# Mutating a minibinder against a Pseudomonadota hydroxylase

The target is a hydroxylase from Pseudomonadota: MFMDPAQVPELTALSDAWTDIRAELEALSREYFISWPEKSIYDGDWTVFPLYKFGEKVVEHCALCPITTRAIEGIPGLLTAGFSSLAPGTYIGPHFGYTSEVLRAHLGLLTPTDCAIRVGPETKAWTPGGLMLFDDTTEHEAWNRSGETRVVLLLDFKRDPTADVHYPEHVLAYGRQDHGQQGA

The starting binder is: RLYDLDEDKYDIEVESYTQEYNGKEYNVDVTYYYPKDGDPYYYVGVAMYNDEDGLLFFHFYRRR

This is the structural model for those sequences.
């Protein structure tokens, strides 16, 4: 379900700084964006620029975005953060997040008309500097039906900042290296 | 708890391919968890990784 962003007052640092955050986004080379690797969930071109993953800073990317980094580091329980870009005509199909222990927020940065996200029965369009907050375990889908690129700052953070969020053993095993010579 | 799945209850399929990013090649594994009990909802786990950088991307979700 969509939730009132005022429930997380630290999110106002994002909306207060949104034009500076957009300026940092616009200075990035698009070659640093990762094509979303799971292709069956979307049509079109969905790319991301990661700033935080697994609760850890992506140091080189954060160095390119100091104002964005300061703002997101004020969010208690931050797990994931990055720019999420949908090219013209891109559609992300219906799906459910796995855990309600994590909330998702969006900050609108490049927000053409005819772009929206549906969370359950409710559909909302992004607005420049506008915040959305939702529990992504509700069915959701998103689209860019415009001729322009849509970009939001996306965050995942703990509903309870003091809680432990457990990653499964097989997720942790992907990140473990015994030696670089042995392979995955 | 996030992925506290009893794998005995699922038919598991893995699709693998590679993706270039920042001049490097990464493995992408997409794992599908189809319930044996006929539940139409299934889980999808996505991992993008290589030997040098480890796990670059992970996503886990449910769909019909």
């Amino acid at each position: 379900m969509f939730m009132d962003p005022a429930q997380v007052p630290e999110l106002t640092a994002l909306s207060d700084a949104w034009t500076d955050i957009r300026a940092e986004l616009e200075a990035l080379s698009r070659e640093y964006f990762i094509s979303w690797p799971e292709k069956s969930i979307y049509d079109g071109d969905w790319t991301v620029f990661p700033l935080y993953k697994f609760g850890e800073k992506v140091v080189e990317h954060c160095a390119l975005c100091p104002i964005t980094t300061r703002a997101i580091e004020g969010i208690p329980g931050l797990l994931t953060a990055g720019f999420s870009s949908l090219a013209p005509g891109t559609y992300i199909g219906p799906h459910f997040g796995y855990t309600s222990e994590v909330l998702r927020a969006h900050l609108g940065l490049l927000t053409p008309t005819d772009c929206a996200i549906r969370v359950g029965p409710e559909t909302k369009a992004w607005t420049p500097g506008g915040l959305m907050l939702f529990d992504d375990t509700t069915e959701h889908e998103a689209w860019n039906r415009s001729g322009e690129t849509r970009v939001v700052l996306l965050l995942d953070f703990k509903r309870d900042p003091t809680a432990d969020v457990h990653y499964p053993e097989h997720v942790l095993a992907y990140g473990r290296q015994d030696h670089g010579q042995q392979g995955a | 708890r996030l992925y506290d799945l009893d794998e005995d209850k699922y038919d598991i399929e893995v699709e693998s391919y590679t993706q270039e990013y920042n001049g490097k090649e990464y493995n992408v594994d997409v794992t599908y968890y189809y319930p044996k009990d006929g539940d139409p909802y299934y889980y999808v786990g996505v991992a993008m990784y290589n030997d040098e950088d480890g796990l670059l991307f992970f996503h886990f979700y449910r769909r019909r």

All structures and binding outcomes here are computed predictions rather than measurements.

## The binder's loops and central strands

Trial 1 makes two loop mutations, D4W and E52V. Binder D4 grazes target Y98, while binder E52 has no steady partner. Predicted binding stays about level, and the starting design remains the baseline. W4 lies against target Y98 and P168, but binder Y3 loses those same contacts, so the new ring probably just takes over its neighbor's job.

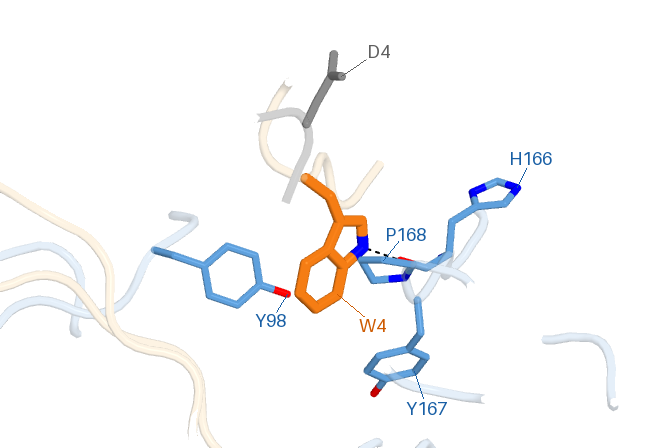
D4W near target Y98 and P168, with the old side chain gray, the new one orange and target residues blue. Only one of the repeated predictions is pictured each time, with dashes for its possible hydrogen bonds; some don't hold up in repeat predictions, and the text doesn't count them.

Trial 2 pairs Y32T, on strand 2, with the loop mutation D51M. Binder Y32 brushes target E38 and S40, and binder D51 just reaches target Q177. The modeled complex suggests little change in binding, so neither is kept. Neither new residue holds a contact, and small packing gains and losses elsewhere may cancel.

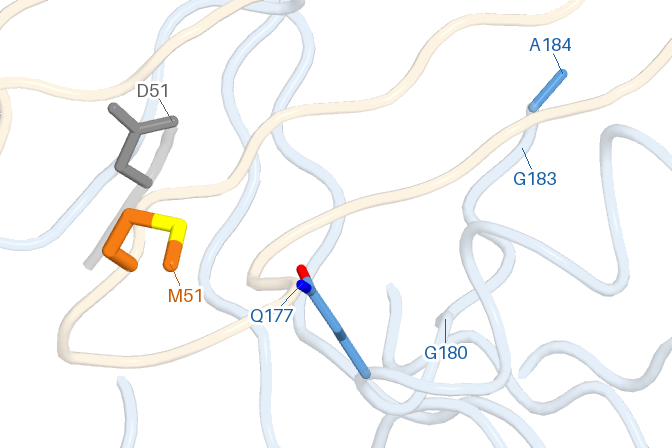
D51M, shown with target Q177, G180, G183 and A184.

Trial 3 introduces V46H on strand 3 and F58Y on strand 4. Binder V46 rests on target P37 and E38, and binder F58 on target F54 and V171. This binder is a weaker predicted hit than the baseline and is set aside. Y58 keeps the same partners, but H46 trades target E38 for W36, and binder V30 also loses E38. The larger, more polar histidine may fit poorly, though the added hydroxyl at 58 could also matter.

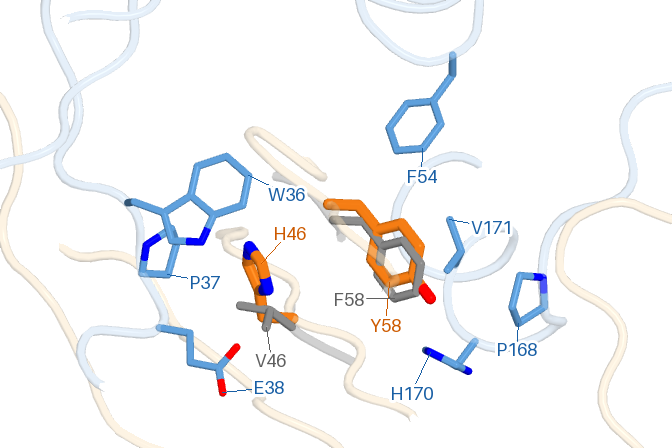
V46H and F58Y among target W36, P37, E38, F54 and V171.

## Around target W36, E38 and S40

Trial 4 combines I12E, on strand 1, with Y32K. Binder I12 has no lasting contact, and binder Y32 only skims target E38 and S40. Predicted binding rises, and both mutations enter the baseline. E12 finds no partner, K32 lightly touches target S40, and binder R63 gains packing against target I41. Lysine may complement the negative charge of nearby target E38, but these contacts do not clearly explain the gain.

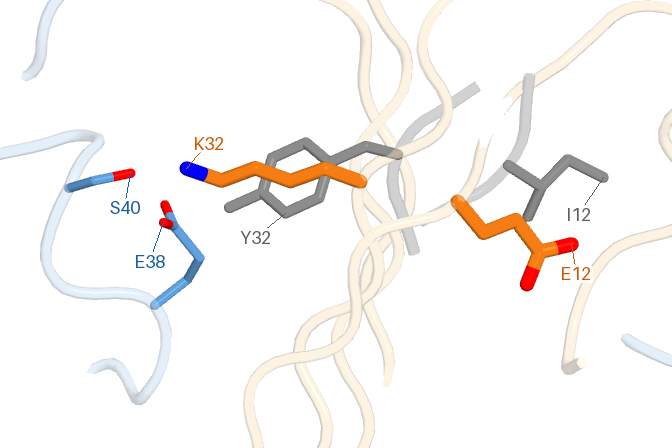
Y32K and I12E, shown with target E38 and S40.

Trial 5 makes Y41D and H59Q. Binder Y41, in a loop, leans on target F96, and binder H59, on strand 4, meets target W36. The model suggests tighter binding, and this design becomes the baseline. D41 gives up F96, while Q59 keeps W36 and adds a hydrogen bond to target D156. A flexible, neutral amide plausibly suits this polar spot. The binder also shifts, its Y17 and Q19 losing hydrogen bonds to the target backbone and its R1 reaching target H166, so the gain cannot be assigned to one bond.

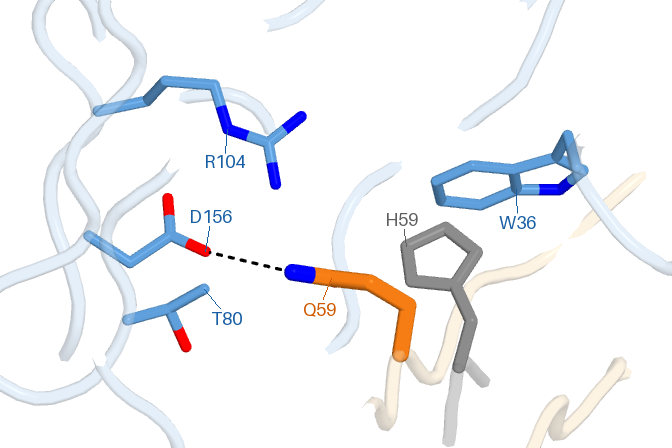
H59Q among target W36, T80, R104 and D156.

Trial 6 tests L2R with Y61K. Binder L2 grazes target Y98, T99 and H166. Binder Y61, on strand 4, hydrogen-bonds to target W36 and E38 and nestles against W36, I41 and H95. The result is a weaker predicted hit, and the baseline stands. In a shifted pose, R2 has no steady contact, and K61 forms a salt bridge with target D136 but sits close to target R104. Repulsion and the loss of tyrosine's contacts probably outweigh the new pairing.

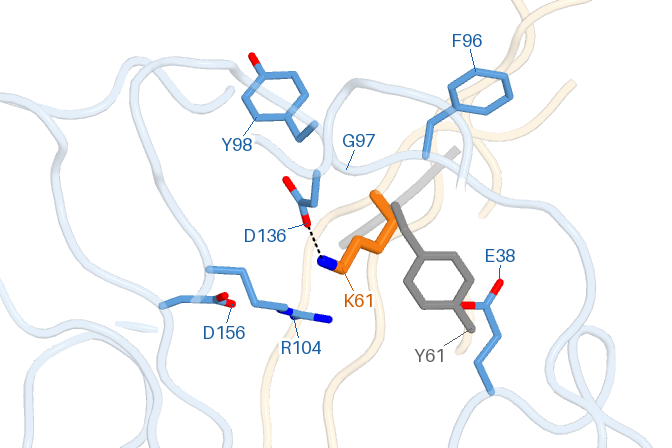
Y61K, with target E38, F96, R104, D136 and D156.

## Target Y174 and the surface beside W36

Trial 7 introduces D29E on strand 2 and Y49I on strand 3. Both original residues lie against target Y174, and D29 also hydrogen-bonds to it. Predicted binding drops sharply, so both mutations are discarded. The binder moves, leaving E29 without a partner and I49 against target I34. Releasing Y174 from both positions is a likely cause, although the mutations cannot be separated.

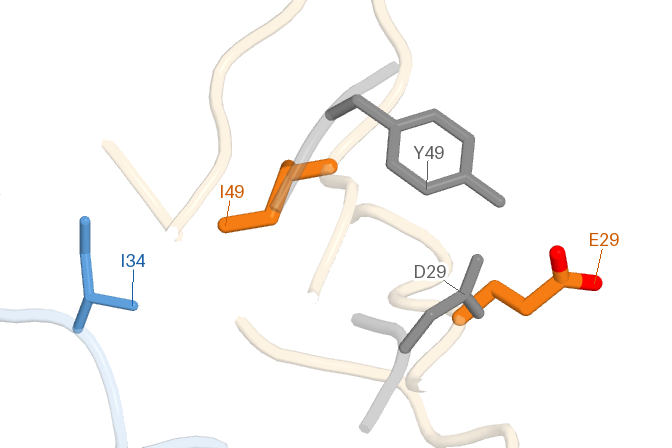
Y49I and D29E with target I34, the old binder overlaid on the new pose.

Trial 8 pairs L2K with F57Q. Binder L2 has only glancing contacts, whereas binder F57, on strand 4, covers target W36, P37 and V48. The modeled complex suggests essentially unchanged binding, and the baseline stays. K2 has no steady partner, and Q57 loses P37 but retains W36 and V48. Glutamine's neutral side chain apparently provides enough packing to stand in for the ring.

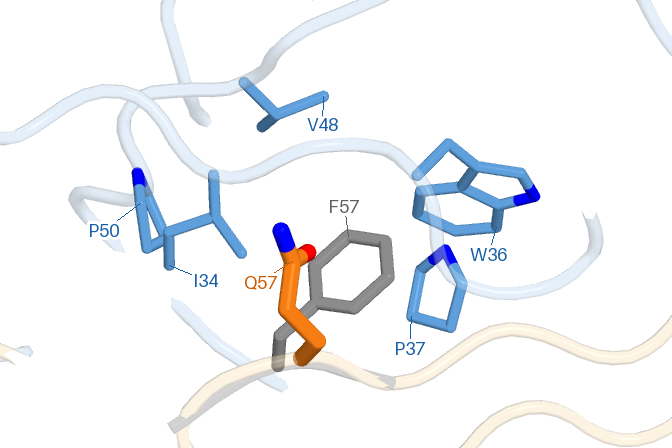
F57Q among target I34, W36, P37, V48 and P50.

Trial 9 makes L2T and D29Y, replacing the loosely placed leucine and the aspartate that hydrogen-bonds to target Y174. The predicted hit is comparable to the baseline and is not adopted. T2 meets target E169, and binder Y3 gains a backbone hydrogen bond to that residue. Y29 loses the bond to Y174 but still rests against it. Either packing suffices there, or the gains elsewhere compensate.

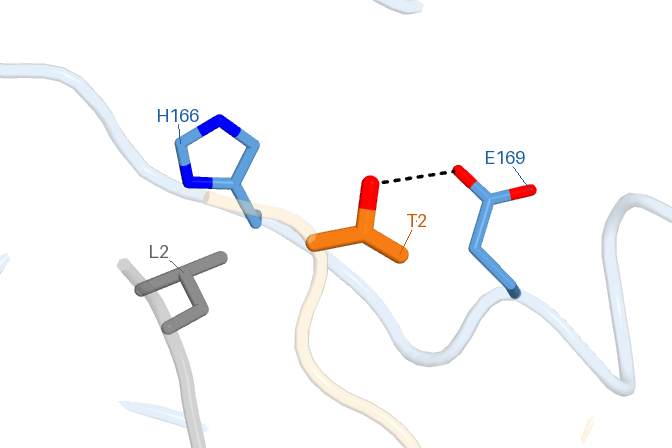
L2T with target H166 and E169, the old binder overlaid on the new pose.

## Polar contacts at target D156, E38 and H170

Trial 10 combines E12T and Q59R. In the current baseline, binder E12 hydrogen-bonds to target H170, while binder Q59 touches target W36 and bonds to D156. Predicted binding drops, and neither mutation is kept. T12 loses H170. R59 stays against W36 but loses D156 and brings positive charge close to target R104. As with lysine at binder position 61, repulsion is plausible, though the lost H170 bond may contribute.

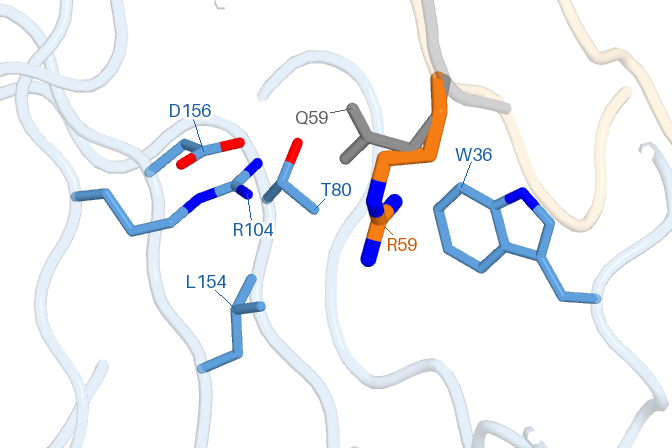
Q59R among target W36, T80, R104, L154 and D156.

Trial 11 tests K32R with V46E. Binder K32 now forms a salt bridge with target E38, and binder V46 sits on target W36 and P37. The model suggests far looser binding, and the baseline stands. The binder cannot be placed reliably, so no new contacts can be read. Burying glutamate against nonpolar rings beside the acidic target E38 could be costly, which would fit the result with V46H, but K32R is not ruled out.

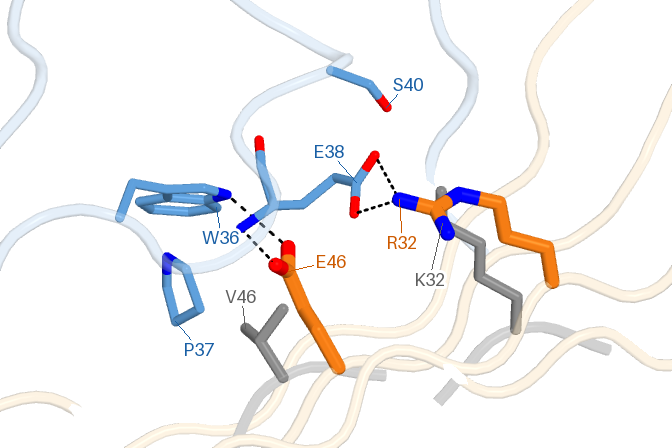
V46E and K32R, shown with target W36, P37, E38 and S40.

Trial 12 introduces E7S and R63K. Binder E7, in a loop, hydrogen-bonds to target H170. Binder R63, on strand 4, forms a salt bridge with target E38, lies against I41 and hydrogen-bonds to S40. This is a much weaker predicted hit and is set aside. S7 loses H170, and K63 retains only the S40 bonds. Lysine preserves the charge, but may lack the reach and broad, flat tip that let arginine engage these residues together.

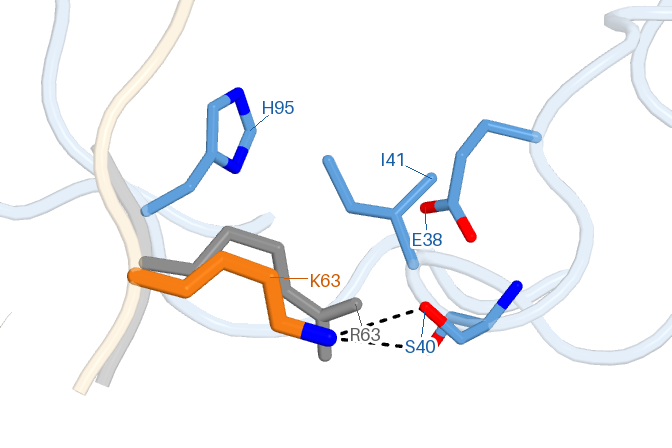
R63K beside target E38, S40, I41 and H95.

Trial 13 makes E7L and V30I. Binder E7 bonds to target H170, and binder V30, on strand 2, rests on target P37 and E38. Predicted binding holds roughly level, leaving the baseline unchanged. I30 keeps valine's partners, L7 only brushes H170, and binder Q59 loses its bond to target D156. Neither hydrogen bond seems indispensable, which points toward R63K as the likelier problem in trial 12.

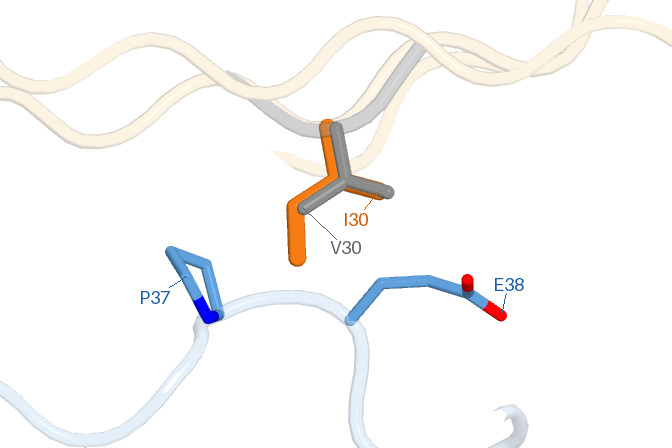
V30I beside target P37 and E38.

## From target P50 and K53 to Y174

Trial 14 pairs L2S with L56W. Binder L2 skims the target, and binder L56, at the start of strand 4, fits against target I34 and P50. The modeled complex suggests much weaker binding, so both mutations are dropped. S2 has no steady contact, while W56 keeps leucine's partners and adds a backbone hydrogen bond to target K53. However, the pose shifts: binder D29 loses its bond to target Y174, and binder K32 its packing against target E38. The bulky indole may pry the binder out of position.

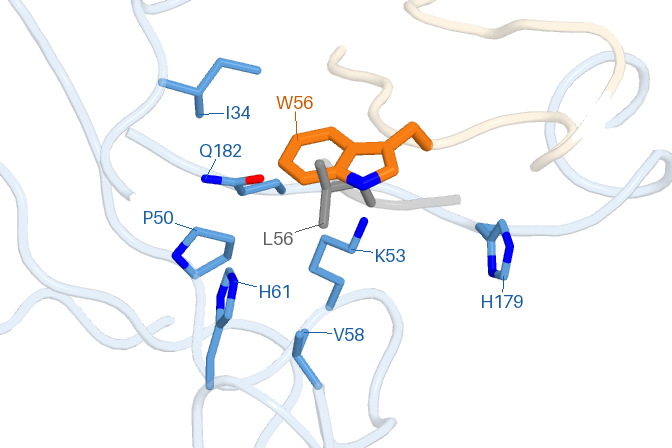
L56W, with target I34, P50, K53, V58 and H61.

Trial 15 combines two loop mutations, L2G and L55I. Binder L2 makes its faint contacts around target Y98, and binder L55 leans on target F54. The predicted hit is similar to the baseline, which is retained. G2 has no partner, and I55 exchanges F54 for target D178 and a backbone hydrogen bond to target K53. The exchange appears about even, and the side chain at binder position 2 seems expendable.

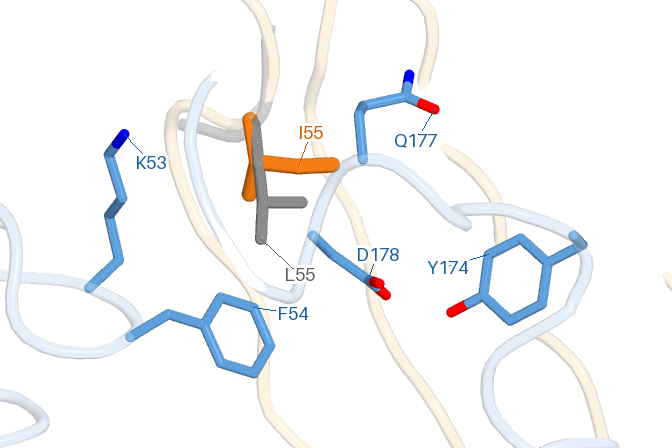
L55I among target K53, F54, Y174, Q177 and D178.

Trial 16 tests R1H with F57D. Binder R1 touches target H166, and binder F57 covers target W36, P37 and V48. Predicted binding falls steeply, and neither mutation is carried forward. H1 loses its contact, and D57 abandons the nonpolar patch for a salt bridge with target K53. Trial 8 tolerates both glutamine at 57 and loss of the R1 contact, so the likelier cause is that short, charged aspartate leaves the patch uncovered.

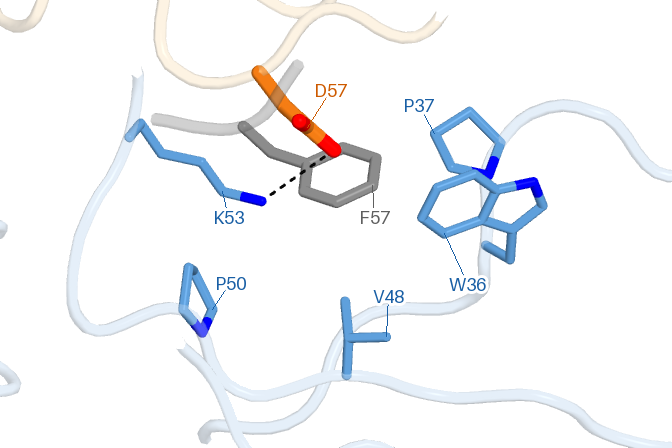
F57D among target W36, P37, V48, P50 and K53.

Trial 17 makes T31M on strand 2 and D41Y, which restores the starting residue. Binder T31 just reaches target Y174, and binder D41 has no steady contact. The model suggests tighter binding, and both mutations join the baseline. M31 settles against Y174, Y41 regains target F96, and binder R63 adds contact with target H95. Both larger side chains plausibly help by covering aromatic surface. In hindsight, this hints that H59Q drives the gain in trial 5, though no variant isolates it.

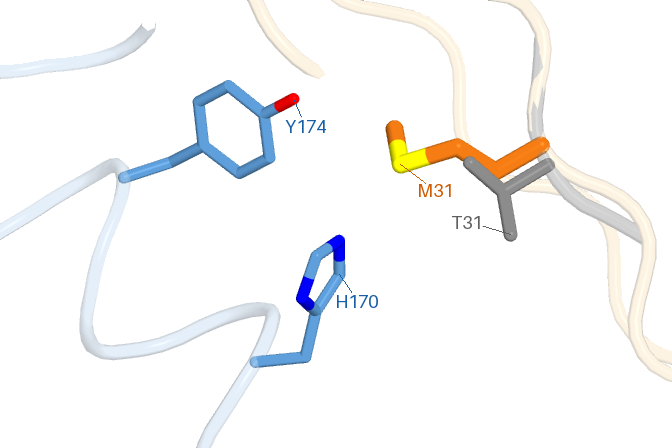
T31M beside target H170 and Y174.

## The whole interface

The best design overall comes from trial 17 and carries I12E, T31M, Y32K and H59Q. It is predicted to bind far better than the starting binder, with a confidently modeled interface.

Its sequence is: RLYDLDEDKYDEEVESYTQEYNGKEYNVDVMKYYPKDGDPYYYVGVAMYNDEDGLLFFQFYRRR

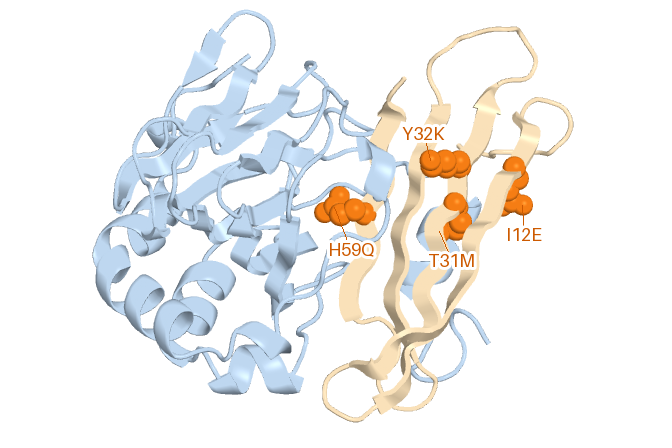
The final complex, with the target pale blue, the binder pale orange and side chains that differ from the start as orange spheres.

The predictions favor a sheet that covers the target's aromatic and nonpolar patches, mainly through strands 2 to 4. Compact hydrophobic residues at binder positions 30 and 46 suit target P37, and leucine at 56 suits target I34 and P50. An uncharged side chain at 57 covers target W36, while binder F58 and F60 meet target V171. Binder M31 and Y49 gather with D29 around target Y174, and binder Y41 rests on target F96.

For polar contacts, they favor binder K32, Y61 and R63 around target E38 and S40, and neutral glutamine at 59 near target D156 and R104. Binder positions 2, 7 and 55 appear more permissive.

The predictions disfavor positive charge at binder positions 59 and 61, histidine or glutamate at 46, tryptophan at 56, aspartate at 57, lysine at 63, and releasing target Y174 from both 29 and 49. Each preference is inferred from paired mutations. Where a new salt bridge replaces an aromatic residue's contacts, as at binder positions 57 and 61, the predictions favor keeping the ring.